# Substitutions in a minibinder against a winged helix-turn-helix regulator

The target is a winged helix-turn-helix transcriptional regulator from Gammaproteobacteria, possibly one domain of the full protein.

Target sequence: MRWIQELKTPGAIIALLAADKTLTRPQLAERIGKDIRTIGRTLAKLQQAQRIKRVGSDKAGHWEVQS

Its site comprises Glu6, Lys8, Thr9, Arg37, Thr38, Arg41 and Lys45 in helices, and Trp3, Leu7, Gly33, Lys34 and Asp35 in loops. A 94-residue minibinder meets this surface mainly through its first two helices.

Starting binder: SLLLEFFIFLIDELNEVKKEYSSSDDSYTSKDLTKVVYDAVEDSNLKIIMEIPLKEFKKNAKSAKTKKEAKDELIKFISIVKSTYAITKFLINN

The predicted pose of the binder on its target:
Amino acid sequence: MRWIQELKTPGAIIALLAADKTLTRPQLAERIGKDIRTIGRTLAKLQQAQRIKRVGSDKAGHWEVQS
Amino acid sequence: SLLLEFFIFLIDELNEVKKEYSSSDDSYTSKDLTKVVYDAVEDSNLKIIMEIPLKEFKKNAKSAKTKKEAKDELIKFISIVKSTYAITKFLINN
Repeated sequence: MRWIQELKTPGAIIALLAADKTLTRPQLAERIGKDIRTIGRTLAKLQQAQRIKRVGSDKAGHWEVQS
Repeated sequence: SLLLEFFIFLIDELNEVKKEYSSSDDSYTSKDLTKVVYDAVEDSNLKIIMEIPLKEFKKNAKSAKTKKEAKDELIKFISIVKSTYAITKFLINN
């Protein structure tokens, strides 16, 4: 889905993670103003589309924005 | 058409929300459901087109007495989105 970054929440997540790759799901939800479940689903879609990648451990890891 | 892709996105999102809500416990409230559905509509860029049925969904889901009643309201809303998509697709293609 090449236009996914044109959607409000996916685009906001990409921009925020590019600026701070250690942001957590609750921090993304708070900054974007969306429900935590919306953020979780959107992160999964971005990962499935290979636009972000989880790097490191579940607890100490971070997100890498792919281009 | 980008408009038709927005409808496809919204229908997919709402079906995922329905699955999540159906499999959840009581910590996923009808208030949470209305917020998640609102987010899906806003993200799809279809808020203006879907404004009236979205308001009806929010009203009816918030007053639901059971999860089944709230889920049934979501099913009704999804049906309206699908019908709106079908009409829009016909008009664009004809």

All structures and outcomes here are computed predictions about the interface, not measurements. Each design makes substitutions in the running best, which is initially the starting binder.

## Side chains along helices 1 and 2

Q: Binder Phe6 rests on target Leu7, Glu13 forms salt bridges with target Arg41 and Lys45, Asp32 pairs with target Arg37, and Glu42 with target Lys8 and Lys34. Is combining Phe6Met, Glu13Asp, Asp32Asn and Glu42Lys a good or bad idea for binding?

A: A bad idea; predicted binding drops. The binder cannot be placed with confidence. Neutralizing one acid and reversing another probably suits these basic partners poorly, though no single substitution can be blamed.

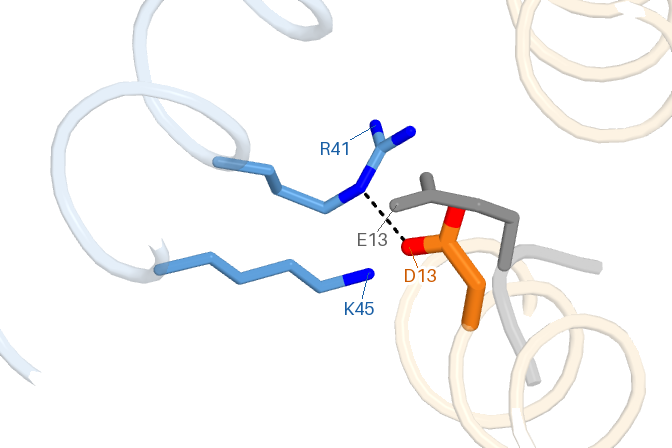
Glu13Asp beside target Arg41 and Lys45, with the old side chain gray, the new one orange and target residues blue. Here and below, any dashes link polar atoms that lie close in one sampled model; a bond that most other predictions lack is treated as absent in the text.

Q: Binder Asp39 lies against target Lys34 and hydrogen-bonds to target Thr38 and the backbone of target Asp35. Would Asp39Asn count as affinity-maturing?

A: No, it erodes predicted affinity. Asn39 keeps these contacts, but binder Lys35 loses its hydrogen bond to the backbone of target Gly33. The amide is similar in shape but neutral, so negative charge near target Lys34 may matter.

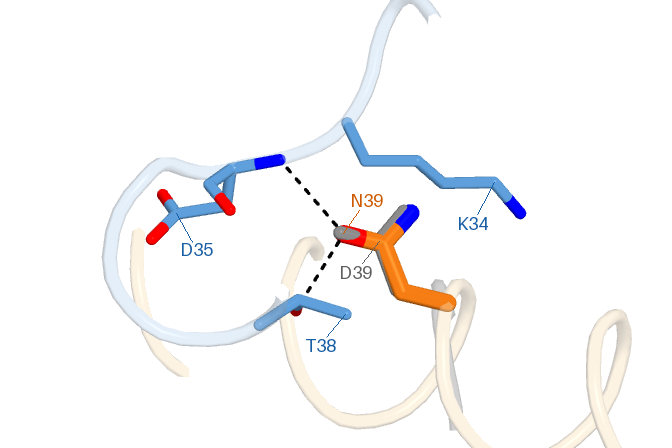
Asp39Asn with target Lys34, Asp35 and Thr38.

Q: Binder Phe9 touches target Leu7, Asp12 pairs with target Lys45, Val17 grazes target Arg41, and Lys35 hydrogen-bonds to target Gly33. Is a design with Phe9Met, Asp12Glu, Val17Ser and Lys35Arg better than, worse than or the same as the running best?

A: Far worse, by prediction. No reliable bound arrangement emerges, so contacts cannot explain the loss. Every charge is preserved, suggesting that charge alone is insufficient.

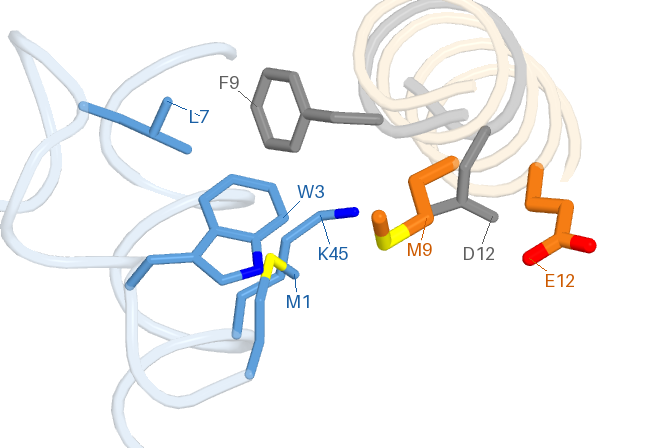
Phe9Met and Asp12Glu, overlaid on the earlier pose, with target Met1, Trp3, Leu7 and Lys45.

Q: Binder Glu20 lies along target Arg41 and forms a salt bridge with it. How would Glu20Arg change engagement with the target?

A: It greatly weakens modelled engagement, leaving the binder's position uncertain. The likely reason is that an attractive pair becomes two arginines that repel each other.

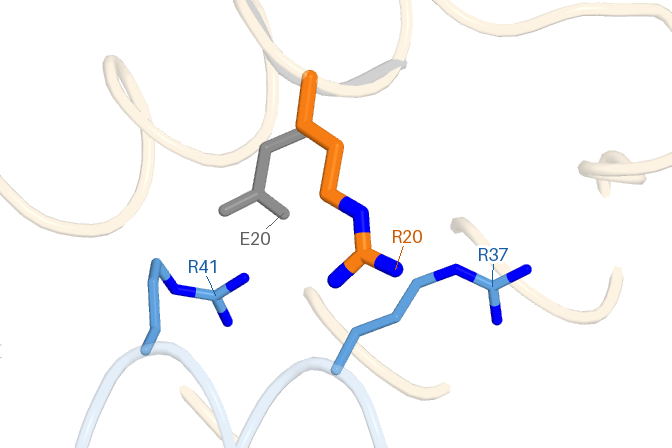
Glu20Arg, overlaid on the earlier pose, with target Arg37 and Arg41.

Q: Binder Phe9 touches target Leu7, Glu16 contacts target Arg41 and Lys45, and Tyr28 and Val36 both rest on target Arg37, with Val36 also meeting target Asp35. Is a design with Phe9Met, Glu16Asn, Tyr28Ala and Val36Ser predicted to be the better binder?

A: No, it is predicted to be far worse, and its contacts are unresolved. Smaller side chains plausibly strip away packing around target Arg37, but the four effects cannot be separated.

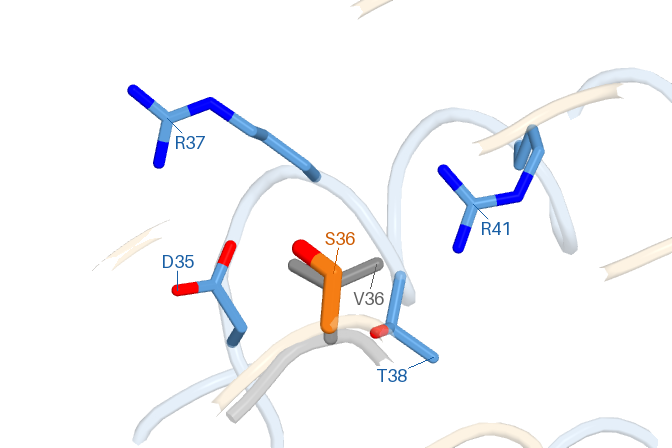
Val36Ser, overlaid on the earlier pose, with target Asp35, Arg37, Thr38 and Arg41.

Q: Binder Glu13 bridges both target Arg41 and Lys45. Would Glu13Phe be preferred over the running best?

A: No, the running best is expected to bind far better. The new design has no dependable pose. A phenyl ring cannot form either salt bridge, which suggests that this carboxylate anchors helix 1.

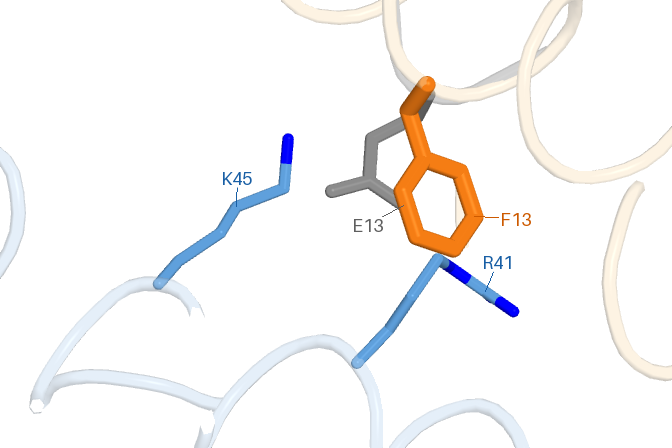
Glu13Phe, overlaid on the earlier pose, with target Arg41 and Lys45.

Q: Binder Glu16, Glu20, Asp32 and Asp43 pair with target Lys45, Arg41, Arg37 and Lys34, respectively. Is combining Glu16Gln, Glu20Asp, Asp32Tyr and Asp43Tyr a good or bad idea?

A: A bad idea; computed binding falls sharply, with no trustworthy placement. Removing three acids and shortening another probably undermines charge pairing on both helices, and the bulky tyrosines may add crowding.

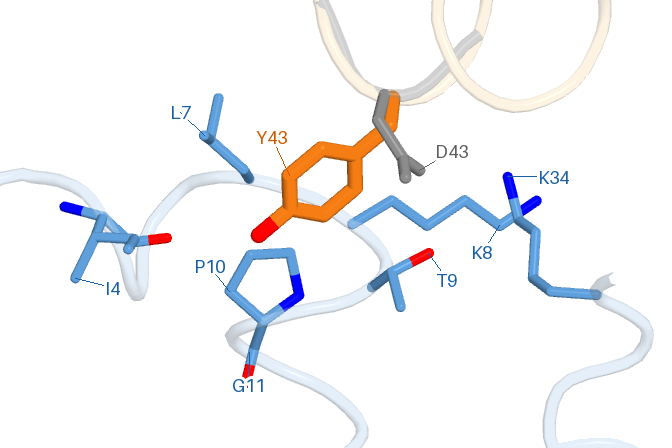
Asp43Tyr, overlaid on the earlier pose, with target residues including Lys8, Thr9 and Lys34.

Q: Binder Glu5 hydrogen-bonds to target Trp3, and Glu42 pairs with target Lys8 and Lys34. Binder Val17 and Asn45 only brush target Arg41 and Leu7, respectively. Would Glu5Leu, Val17Asp, Glu42Phe and Asn45Tyr together mature affinity?

A: No, they severely erode predicted affinity, and the complex is poorly defined. Losing the acid beside two lysines could contribute, as could placing aspartate, a poor helix former, within helix 1.

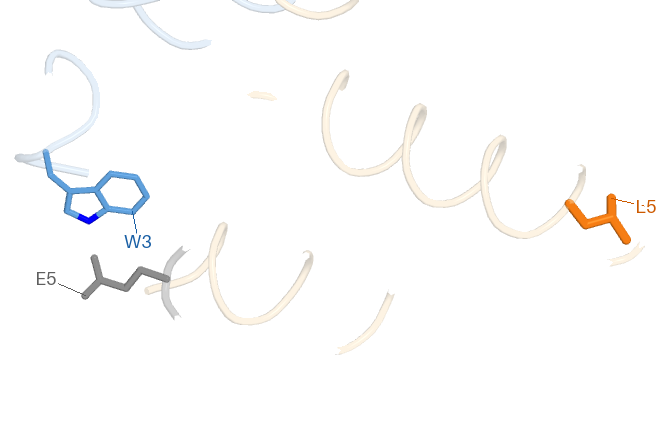
Glu5Leu, overlaid on the earlier pose, with target Trp3.

Q: Binder Phe9 meets target Leu7, and Glu16 meets target Arg41 and Lys45. Binder Lys35 and Asp39 hydrogen-bond to the target backbone at Gly33 and Asp35. Do Phe9Trp, Glu16Tyr, Lys35Leu and Asp39Tyr together leave binding better, worse or the same?

A: Much worse in the prediction, which yields no convincing pose. Three larger aromatic side chains may not fit, and the hydrogen bonds to the target's loop are probably disrupted.

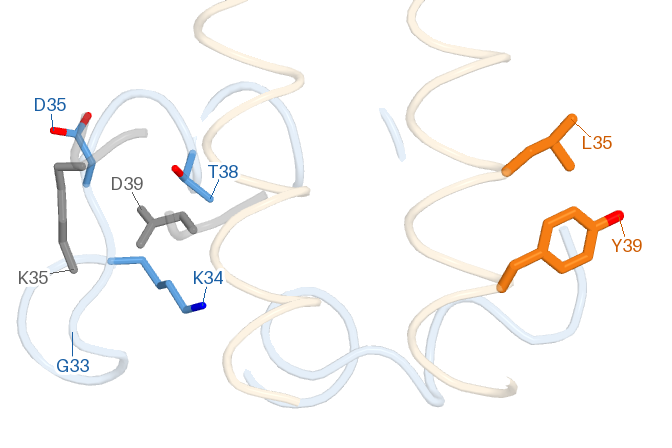
Asp39Tyr and Lys35Leu, overlaid on the earlier pose, with target Gly33, Lys34, Asp35 and Thr38.

## Around the target's N-terminal segment

Q: Binder Glu5 sits against target Trp3 and hydrogen-bonds to it. How would Glu5Gln change engagement?

A: Modelled engagement is about unchanged, and the running best keeps Glu5. Gln5 makes no persistent contact with the target, so the original interaction probably contributes little.

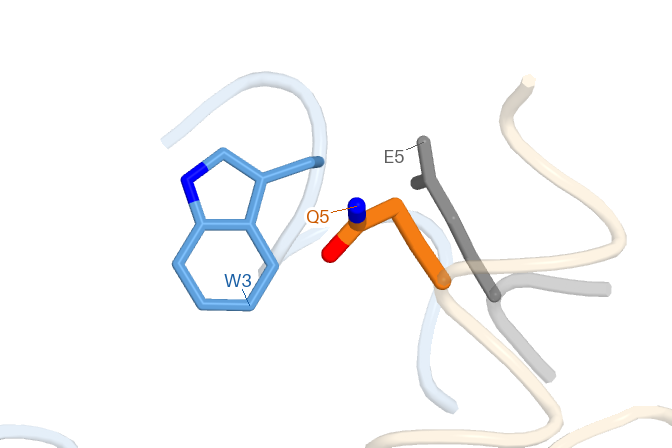
Glu5Gln with target Trp3.

Q: Binder Glu42 leans on target Lys8 and forms salt bridges with it and target Lys34. Is the Glu42Asp design predicted to be the better binder?

A: Yes, it is predicted to be far better and becomes the running best. Asp42 has the same partners, so the contacts alone do not explain the gain. Being one methylene shorter, it may hold its charge between the lysines with less strain or less loss of flexibility.

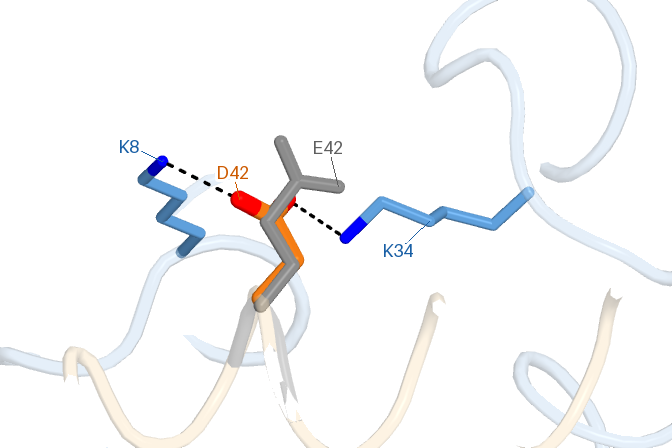
Glu42Asp with target Lys8 and Lys34.

Q: Binder Asp43 nestles against target Thr9, hydrogen-bonds to its side chain and backbone, and pairs with target Lys34. Would Asp43Ala be preferred over the running best?

A: No, the running best is expected to bind better. Ala43 makes only a backbone-to-backbone hydrogen bond with target Lys8. Binder Phe9 and Asn45 gain contacts with target Lys45 and Lys8, respectively, while binder Asp32 loses its packing against target Arg37. The gains apparently cannot replace a carboxylate that serves two target segments at once.

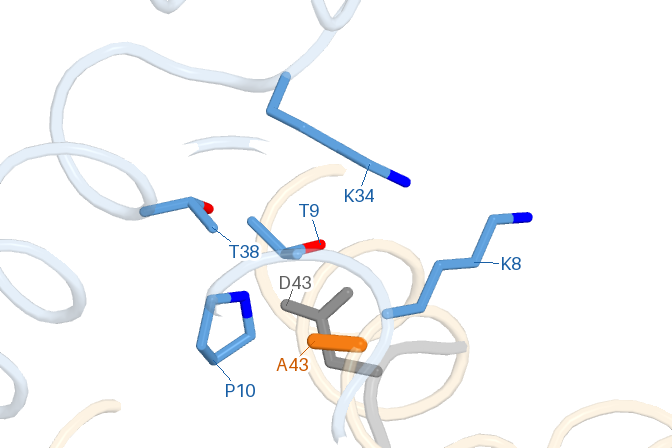
Asp43Ala with target Lys8, Thr9, Pro10, Lys34 and Thr38.

## The face of helix 1 and the loop after helix 2

Q: In the running best, binder Glu16 forms a salt bridge with target Lys45. Is Glu16Leu a good or bad idea?

A: A good idea; predicted affinity rises, and this design becomes the running best. Leu16 now lies against target Arg41, although binder Phe6 and Phe9 lose contact with target Leu7 and binder Asp12 loses its bridge to target Lys45. Leucine may cover the arginine's hydrocarbon stem while binder Glu13 and Glu20 satisfy its charge. The asparagine, glutamine and tyrosine tried here came with other substitutions, so they offer no clean comparison.

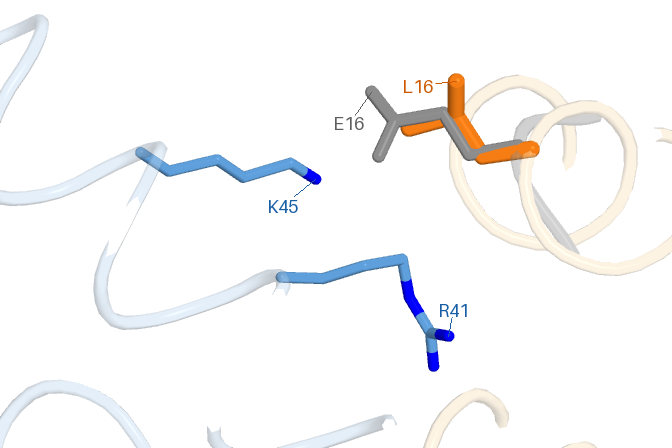
Glu16Leu with target Arg41 and Lys45.

Q: Binder Val17 just reaches target Arg41, while binder Ser44, Lys47 and Leu91 make no lasting target contact. Would Val17Ile, Ser44Ala, Lys47Glu and Leu91Ile together mature affinity?

A: Yes, predicted affinity improves, and all four are carried forward. Ile17 presses on target Arg41, Ala44 grazes target Leu7, and Glu47, in a loop, pairs with target Lys8. Ile91, on helix 4, still has no regular target partner. Binder Glu5 also gains packing on target Trp3, and binder Phe6 on target Glu6 and Leu7. The added packing and new salt bridge are plausible contributors, but neither is tested alone.

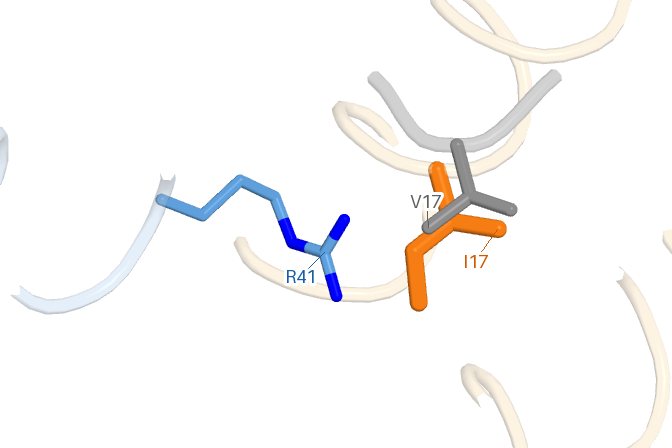
Val17Ile with target Arg41.

Q: Binder Phe9 now rests on target Trp3 and Leu7. Is Phe9Asp better than, worse than or the same as the running best?

A: About the same, by prediction, so Phe9 stays. Asp9 finds no consistent partner, and packing by binder Leu2 and Glu5 on target Trp3, and by binder Phe6 on target Glu6, disappears. Meanwhile binder Lys35 gains contact with target Lys34, and binder Asp42 adds a backbone hydrogen bond with target Lys8. Either helix 2 compensates or this nonpolar patch contributes little.

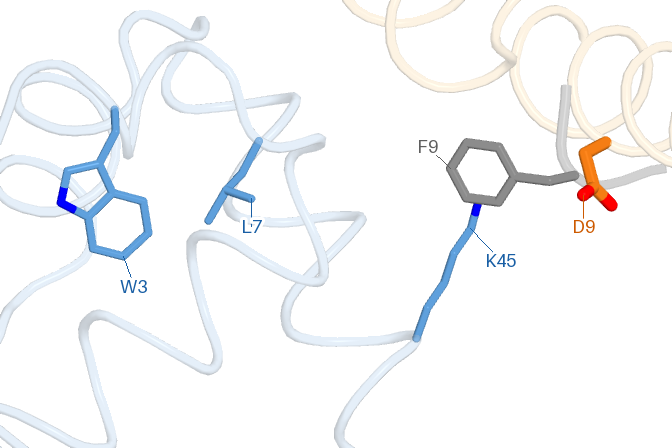
Phe9Asp with target Trp3, Leu7 and Lys45.

Q: Binder Glu13 still bridges target Arg41 and Lys45. How would Glu13Asp alone change engagement?

A: It greatly weakens computed engagement. Asp13 keeps both bridges and also rests against target Arg41, but binder Glu20 loses its packing on that arginine and binder Lys35 loses its bond to target Gly33. These changes hardly account for so large a drop. Perhaps the shorter acid reaches its partners only by pulling the interface out of alignment.

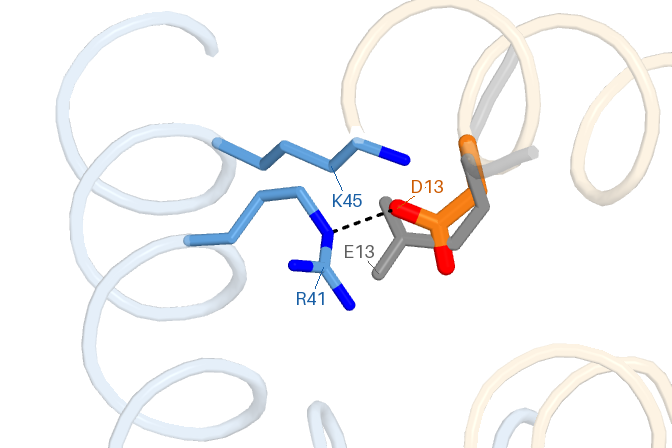
Glu13Asp with target Arg41 and Lys45.

## The whole interface

The best design overall carries Glu16Leu, Val17Ile, Glu42Asp, Ser44Ala, Lys47Glu and Leu91Ile. It is predicted to bind far better than the starting binder, with a confidently modelled interface.

Final binder: SLLLEFFIFLIDELNLIKKEYSSSDDSYTSKDLTKVVYDAVDDANLEIIMEIPLKEFKKNAKSAKTKKEAKDELIKFISIVKSTYAITKFIINN

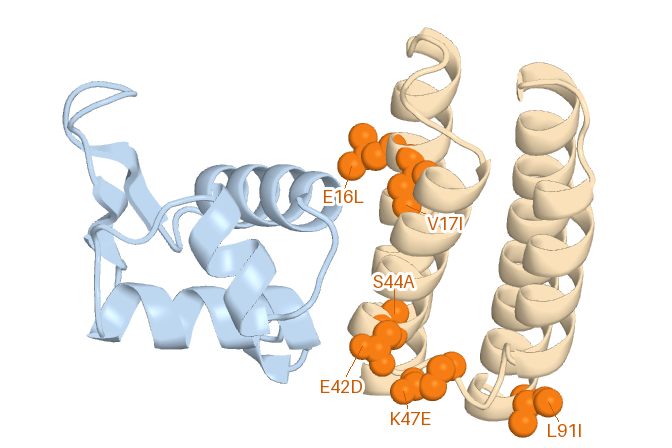
The final complex, with the target pale blue, the binder pale orange and side chains that differ from the start as orange spheres.

The predictions favor an acidic binder face with side-chain length matched to each position. On helix 1, binder Glu13 pairs with target Arg41 and Lys45, and binder Glu20 with target Arg41. On helix 2, binder Asp39, Asp42 and Asp43 engage target Lys8, Thr9, Lys34 and Thr38. The two acids are not interchangeable: position 13 strongly prefers glutamate, and position 42 aspartate.

The predictions also favor leucine at binder position 16, against target Arg41. Binder Ile17 beside it and binder Glu47 near target Lys8 are supported only as part of a group, while binder positions 5 and 9 tolerate the single substitutions tried. They disfavor positive charge at binder position 20, an aromatic ring or shorter acid at 13, and removal of the carboxylate at 39 or 43.